Editing a nanobody against a leucine rich repeat variant

The target is a leucine rich repeat variant from a Deltaproteobacteria bacterium: MQSKDNDVPKNLFQQIRDMTVAQKIEFSRRAGKEARSILLRDPSKVVQMAVIQSPKITESEILMVARNRQVEDDVLRYIVSRRDWIKNYSIKVALVNNPKTPMAVALRLIPSLAPKDLSNLVRSKAVPRALAAAAERRLKEMRR

The starting binder is a 112-residue nanobody: EVQLVESGGGLVQAGGSLRLSCVASGITSSDFYMAWYRQPPGNERDWVATILGSYTFYADSVKGRFTVSRDNAKNTLYLQMNSLEPEDTATYYCWDIENIIWGQGTLVTVSS

This is the structural model for those sequences.
């Protein structure tokens, strides 16, 4: 039973799958947006962290990562460590709605959220009850 | 209440070294989730380095010259700065990622 996979050009996913961790890290520096998307889902945290440091990474990619519930939690911490990203309101909203965002971080972001996004948190089934309660308290403070 | 106090800044000649300290109060010793920033005169704060537990990250401009490290027993974050250049002149700040709190800063001046 001979497969013909070797005779067919590898797609980008297959090419990346065959790389070592060291090769993936080196590739992440020059990779295009599609390749970075694949590498951000790599099982190696070291690879994920290398990709998010790429000089080519865009704010829209950071937003997509902030929404992704499957990335390593230290990837989310790195995003938070970059003030230029956390200033972006959409990224703040993505982070507080991500259950992998550290609770202390999510709680600290609550005061900066608009009432509509706080209301969404109160009704959300995806976030911890403590965060929803903090959002509700903030809403009550704002309505006084 | 988390407080951060930077120290170790000063005047140094180009090619020299300095080690900055950031003492954190009110943080547990289990993990350090912190960053170093710097603000050159008349400019905005620039990211320098991030430490997430055992992971460290550096801006391209400082890679190979700067090293971040920690001493959990002292609740202290360090920034070892080697091969300093005049362009490294700035006020250096540590930043607590989880509490979103800055220190007051320590001035580093690198003369030619």
């Amino acid at each position: 039973m001979q497969s013909k996979d070797n005779d067919v050009p590898k797609n980008l996913f297959q090419q990346i799958r065959d790389m070592t961790v060291a090769q993936k890290i080196e590739f992440s520096r020059r990779a295009g947006k599609e390749a970075r998307s694949i590498l951000l889902r790599d099982p190696s945290k070291v690879v994920q962290m290398a990709v998010i440091q790429s000089p080519k990474i865009t704010e829209s990619e950071i937003l997509m990562v902030a929404r992704n519930r499957q990335v390593e939690d230290d990837v989310l911490r790195y995003i938070v460590s970059r003030r230029d990203w956390i200033k972006n309101y959409s990224i703040k909203v993505a982070l507080v709605n991500n259950p992998k965002t550290p609770m202390a971080v999510a709680l600290r972001l609550i005061p900066s959220l608009a009432p509509k996004d706080l209301s969404n948190l109160v009704r959300s089934k995806a976030v911890p009850r403590a965060l929803a309660a903090a959002a509700e308290r903030r809403l009550k403070e704002m309505r006084r | 209440e988390v407080q951060l106090v930077e120290s170790g800044g000063g005047l140094v000649q180009a090619g020299g070294s300095l080690r900055l300290s950031c003492v954190a109060s009110g943080i547990t010793s289990s993990d350090f989730y912190m960053a170093w920033y710097r603000q050159p005169p008349g400019n905005e704060r620039d990211w320098v380095a991030t430490i997430l537990g055992s992971y460290t990250f550096y801006a391209d401009s400082v890679k190979g010259r700067f090293t971040v490290s920690r001493d959990n027993a002292k609740n202290t974050l360090y920034l070892q700065m080697n091969s300093l250049e005049p362009e490294d002149t700035a006020t250096y700040y540590c930043w607590d990622i989880e509490n979103i709190i800055w220190g007051q800063g320590t001035l580093v001046t690198v003369s030619s």

The site is largely helical and rich in arginine. Target Y78, V80 and S81 meet the nanobody's CDR loops and framework, with target R77, R82, R83 and R108 also in contact. Numbering is sequential along each chain, and all edits are to the binder.

Every structure and binding outcome here is computed, not measured. Each step edits the baseline, meaning the best design so far.

Step 1. Q: Is predicted binding preserved in the Y55N+E98M+N99Y+I100L variant? A: No, it's sharply reduced, and the baseline stays. In the baseline, binder Y55 touches target K45, binder E98 forms a salt bridge with target R77, and binder N99 and I100 meet target R108. The variant can't be placed reliably, so what replaces those contacts is unknown.

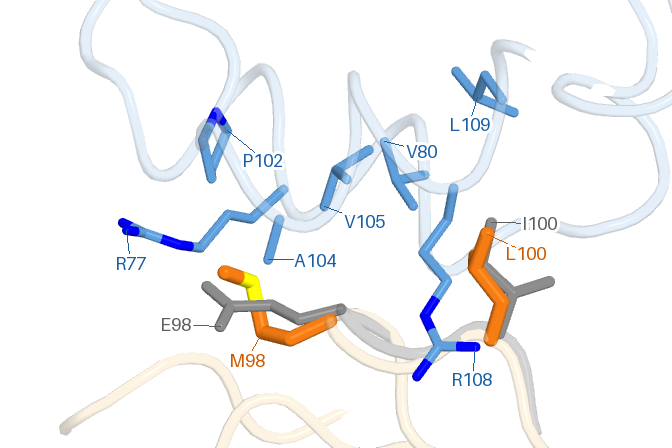
E98M and I100L overlaid on the earlier pose near target R77, V105 and R108, with old side chains gray, new ones orange and target residues blue. Here and below, any dashes link polar atoms that lie close in one sampled model; the text follows the consensus of the predictions, so the two can differ.

Step 2. Q: Does Y33D+I97L+E98F make the modelled association less stable? A: Yes, far less stable, and the edits are dropped. Binder Y33 and E98 both engage target R77, while binder I97 rests on target V80 and S81. Changing two of that arginine's partners together may be costly, but no dependable pose emerges to check this.

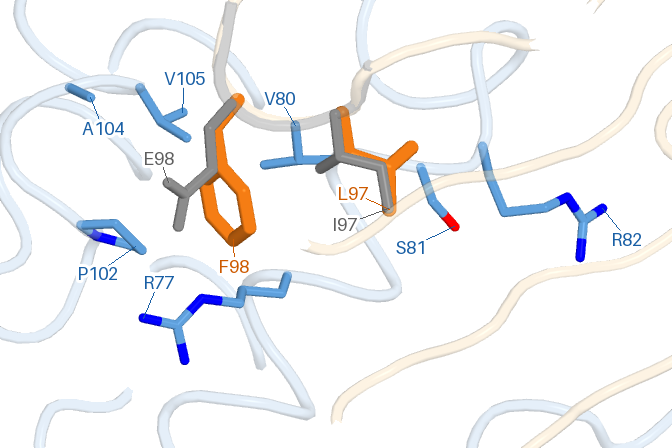
E98F and I97L on the earlier pose, near target R77, V80 and S81.

Step 3. Q: Could Y33N+F57M+I101V give the binder a tighter hold? A: No, the predicted hold is much looser, with no clear pose, so the baseline stands. The edits remove one aromatic ring from target R77 and another from target M49, Q53 and Y78. Binder I101 has no steady contact, making the lost rings likelier suspects.

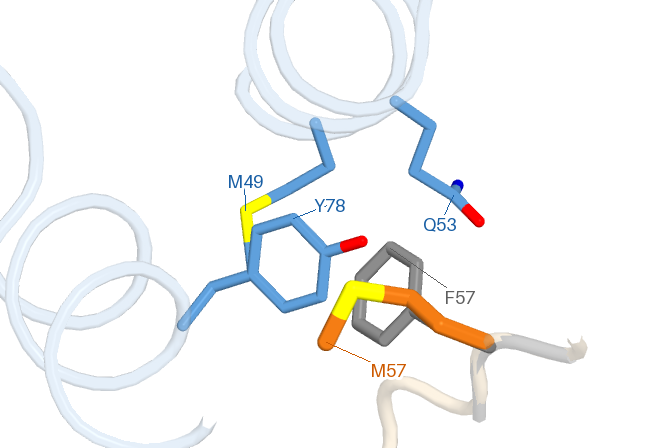
F57M on the earlier pose, beside target M49, Q53 and Y78.

Step 4. Q: How does Y33S+Y55L+E98L+I100L look for binding? A: Poor; predicted binding deteriorates badly, and nothing is kept. The replaced side chains contact target K45, R77 and R108. With four edits and no trustworthy new pose, none can be blamed individually.

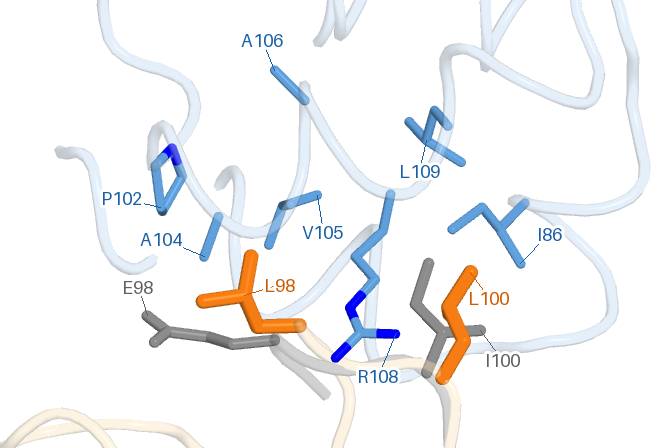
E98L and I100L on the earlier pose, near target A104, V105 and R108.

Step 5. Q: Does N99R hurt or help predicted binding? A: It helps, and R99 joins the baseline. Binder N99 hydrogen bonds to target R108, whereas the new arginine makes no steady target contact. That bond appears dispensable, but the contacts don't explain the gain.

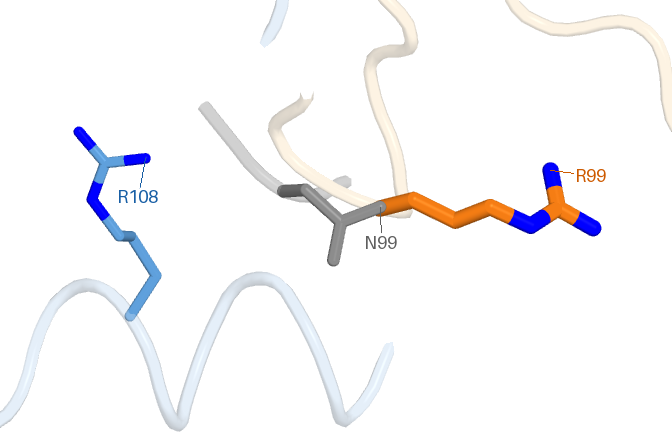
N99R, shown with target R108.

Step 6. Q: Is predicted binding preserved with Y33K+L52Y+F57V+I100V? A: No, it's greatly reduced, and the baseline stays. The pose shifts. Binder K33 forms a salt bridge with target D74 but sits near target K45, where like charges may repel. The larger binder Y52 reaches target K45, V46 and M49 and hydrogen bonds to D74, giving up R77 and Y78. Binder V57 keeps only target Q53, and position 100 moves from target V105 and R108 to R77. New polar contacts don't guarantee a better interface.

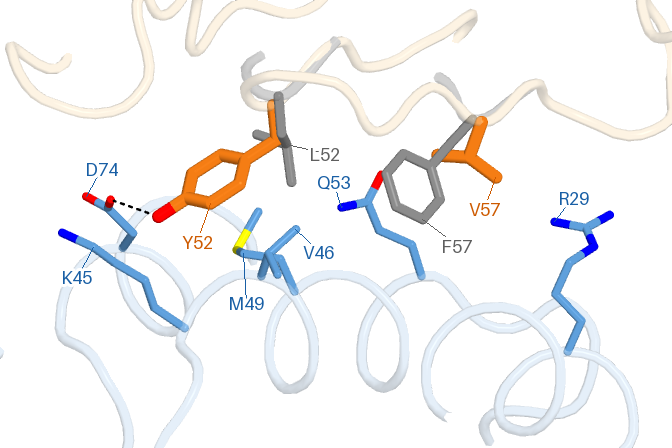
L52Y and F57V near target K45, M49, Q53 and D74, with the old binder laid onto the new pose.

Step 7. Q: Does G53N+E98L+R99S+I100D make the association less stable? A: No, it's predicted to become more stable, and all four edits carry forward. In a shifted pose, binder position 98 trades its salt bridge with target R77 for leucine packing against nonpolar target A104 and V105. Where I100 lay against target V105 and R108, binder D100 forms salt bridges with target R83, K87 and R108. Binder Y33 moves from target R77 to P102 and V105, while binder N53 and S99 make no steady contact. Matching leucine to a greasy patch and aspartate to a positive cluster plausibly helps, though neither edit is isolated. E98L also appears in step 4, so its company seems to matter.

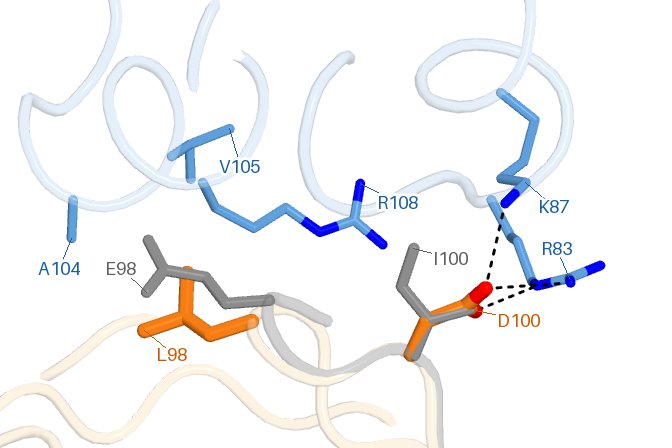
E98L and I100D near target R83, K87, A104, V105 and R108, with the old binder laid onto the new pose.

Step 8. Q: Could S29F+F57L+Y58G tighten the hold? A: Yes, a tighter hold is predicted, and this becomes the baseline. Binder L57 keeps the phenylalanine's contacts with target D74 and R77 and exchanges M49 for Y78. Before and after, binder position 29 has no steady contact and 58 only grazes target Q53. Elsewhere, binder Y37 regains a hydrogen bond to the target S81 backbone and binder D46 pairs with target R82. Binder Y55 loses its hydrogen bond to target R77, and binder D60 its salt bridge to target R29. The gain may reflect this wider resettling.

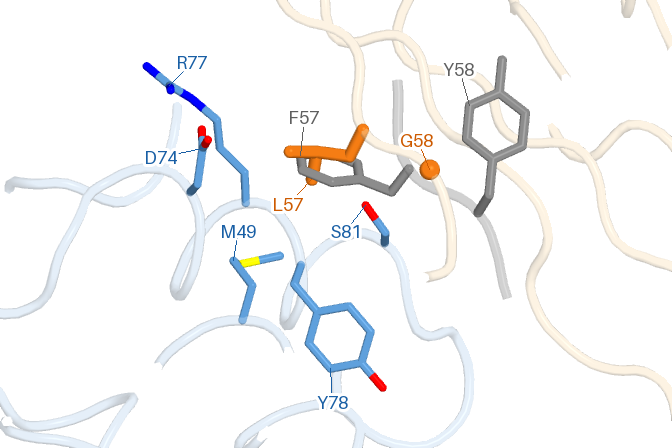
F57L and Y58G, shown with target M49, D74, R77 and Y78.

Step 9. Q: How does Y55D+L98W+D100W look for binding? A: Poor; computed binding falls steeply, and the edits are discarded. Tryptophan can't reproduce binder D100's salt bridges to target R83 and K87, and may be too bulky in L98's place against target A104 and V105. The binder also loses the Y55 ring from target R77. No reliable pose separates these possibilities.

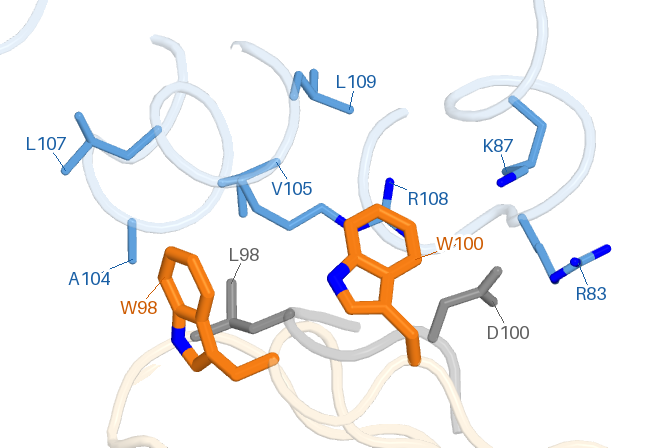
D100W and L98W on the earlier pose, near target R83, K87, A104 and V105.

Step 10. Q: Does Y33F+T50I+Y55H+D100M hurt or help? A: It hurts predicted binding severely, leaving the pose unresolved and the baseline unchanged. Isoleucine lacks the hydroxyl that binder T50 offers target S81, and methionine lacks D100's charge. These losses may matter more than the ring swaps beside target P102, A104, V105 and R77.

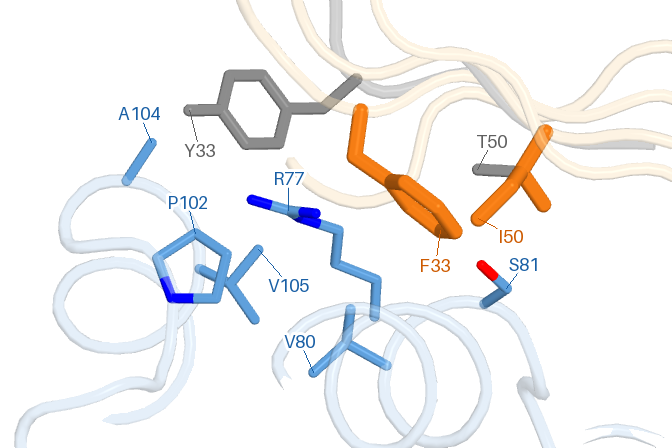
Y33F and T50I on the earlier pose, near target S81, P102 and V105.

Step 11. Q: Is predicted binding preserved in the Y33R+Y55M+I97F variant? A: No, it's much reduced, so the baseline holds. Binder I97 only brushes the target, whereas F97, in a shifted pose, nestles against target V80, I86, V105, R108 and L109. But binder R33 loses the tyrosine's contacts with target P102, A104 and V105, and binder M55 no longer touches target R77. Framework contacts with target S81 and R82 go too. The new packing apparently can't repay those losses.

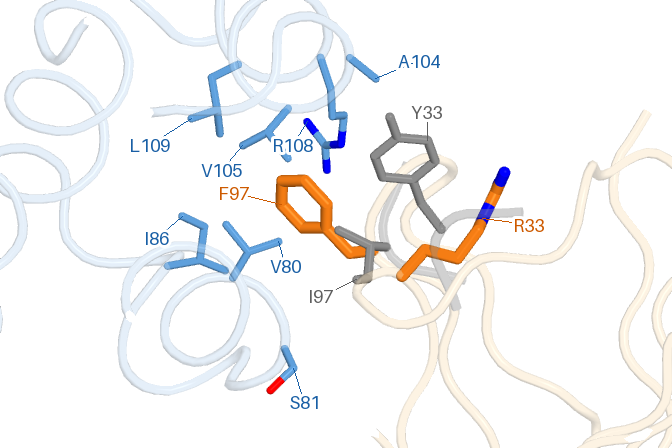
I97F and Y33R, shown with target V80, I86, V105 and R108.

Step 12. Q: Does Y55K+L57P+L98Y destabilize the association? A: Yes, it's far less stable in the prediction, and the edits are set aside. Lysine brings positive charge toward target R77, proline may distort the binder backbone facing target D74 and Y78, and tyrosine may crowd target A104 and V105. Without a credible pose, these remain inferences.

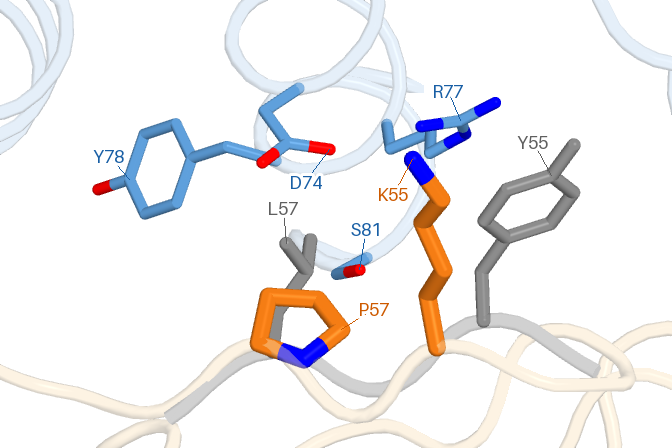
L57P and Y55K on the earlier pose, near target D74, R77 and Y78.

Step 13. Q: Could Y55E+A59T+L98Q give a tighter hold? A: No, a far looser one is expected, and the baseline remains. Binder A59 hardly reaches target Q53, so suspicion falls on removing the Y55 ring from target R77 and putting polar glutamine against target A104 and V105. The variant's own contacts are uncertain.

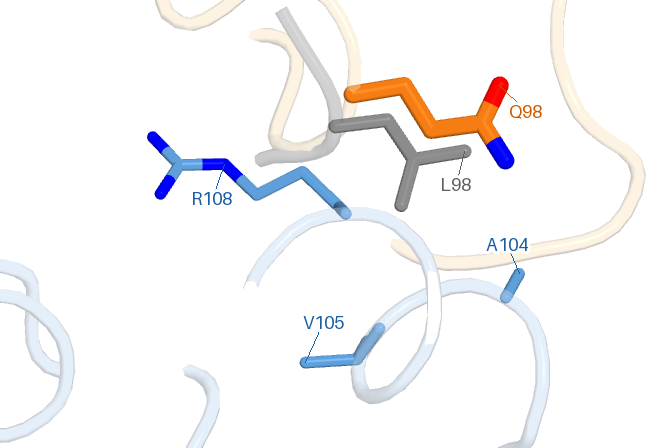
L98Q on the earlier pose, beside target A104, V105 and R108.

Step 14. Q: How does L52Y+Y55E+L98I+D100L look? A: Poor; modelled binding deteriorates sharply, with no settled pose, and nothing carries forward. Binder L52 and Y55 both lean on target R77, and both change. Isoleucine keeps position 98 nonpolar but alters its shape, while leucine at 100 leaves target R83 and K87 without their acidic partner, a likely cost.

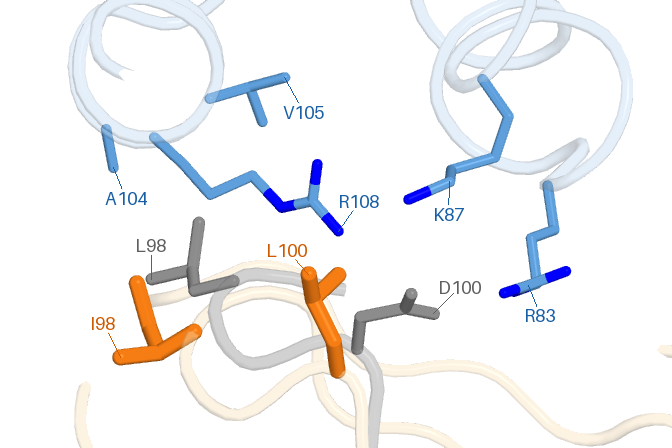
D100L and L98I on the earlier pose, near target R83, K87 and V105.

Step 15. Q: Does T50H+L57V+G58Y hurt or help? A: It hurts greatly in the prediction, and the baseline stays. G58Y restores an earlier residue with little target contact. Histidine may not fit where binder T50 bonds to target S81, and valine has less reach than leucine toward target D74, R77 and Y78. No firm pose tests either idea.

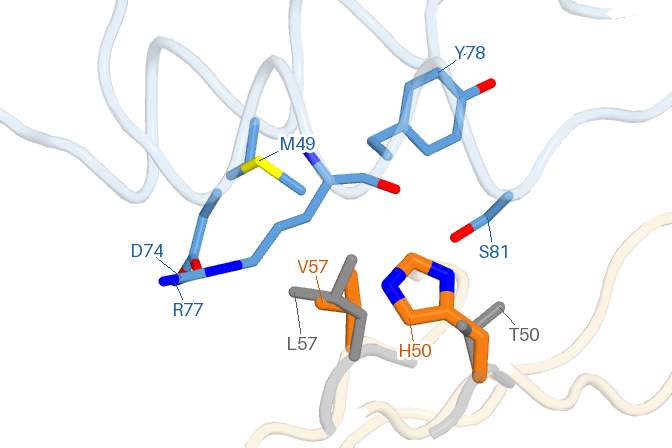
L57V and T50H on the earlier pose, near target R77, Y78 and S81.

Step 16. Q: Is predicted binding preserved with Y33W+L52D+Y55E+L57N? A: No, it's heavily reduced, the pose is uncertain, and the edits are dropped. Binder L52, Y55 and L57 all press against target R77. Acids might seem natural partners for it, but arginine also offers a hydrocarbon stem and a flat face, which may favor nonpolar packing here. The larger ring at binder position 33 could also contribute.

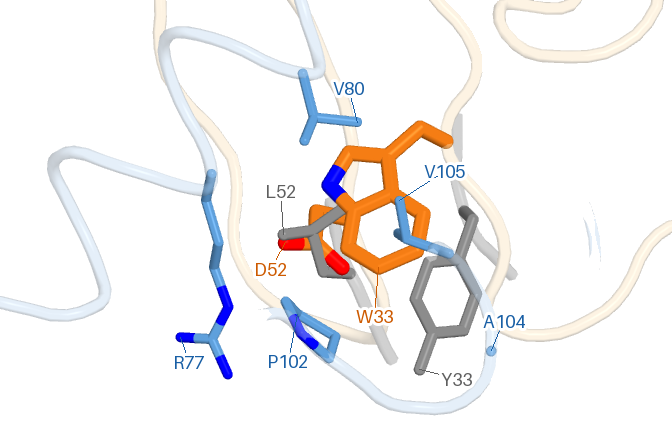
Y33W and L52D, shown with target R77, P102 and V105.

Step 17. Q: Does Y33I+T50A+W95S make the association less stable? A: Yes, predicted stability drops a long way, and the baseline is kept. The edits remove the binder's ring against target P102, A104 and V105, its hydroxyl at target S81 and its broad indole against target R83 and I86. Any of these could matter, and no convincing pose results.

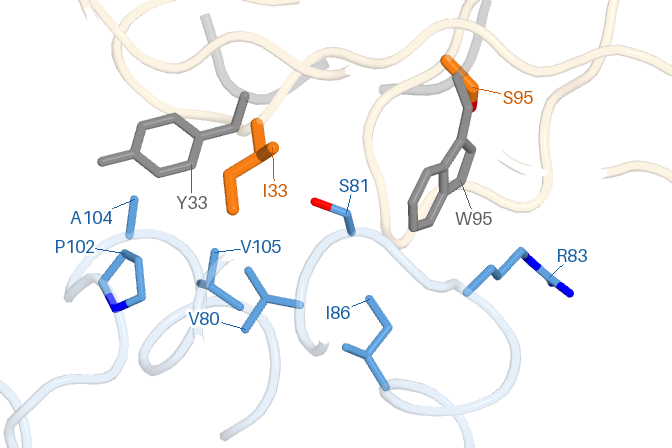
Y33I and W95S on the earlier pose, near target R83, I86, P102 and V105.

The best design comes from step 8. It carries S29F+G53N+F57L+Y58G+E98L+N99S+I100D, has a confidently modelled interface, and is predicted to bind far better than the start.

Its sequence is: EVQLVESGGGLVQAGGSLRLSCVASGITFSDFYMAWYRQPPGNERDWVATILNSYTLGADSVKGRFTVSRDNAKNTLYLQMNSLEPEDTATYYCWDILSDIWGQGTLVTVSS

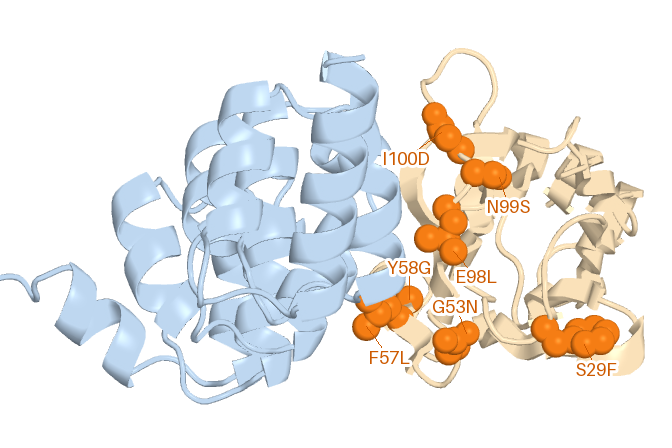
The whole final complex, with the target pale blue, the binder pale orange and side chains that differ from the start as orange spheres.

The predictions favor a binder that matches this target patch by patch. Aromatic Y33 and aliphatic L98 on the binder cover the nonpolar patch at target P102, A104 and V105. An acid at binder position 100 meets target R83 and K87. Binder L52, Y55 and L57 supply packing around target R77, and the small, hydroxyl-bearing binder T50 bonds to target S81. Binder Y37, W47, W95 and W102 add aromatic contacts along target Y78 to I86, and binder D46 pairs with target R82.

The predictions disfavor designs that put charges in place of the packing around target R77, exchange binder D100 for a hydrophobe, make position 98 bulky or polar, or replace binder Y33, T50 or Y55. These edits all come in groups, so the preferences are inferred. The favored pattern is charge pairing at the target's R83 and K87 cluster, with well-fitted nonpolar side chains around its R77 and V105.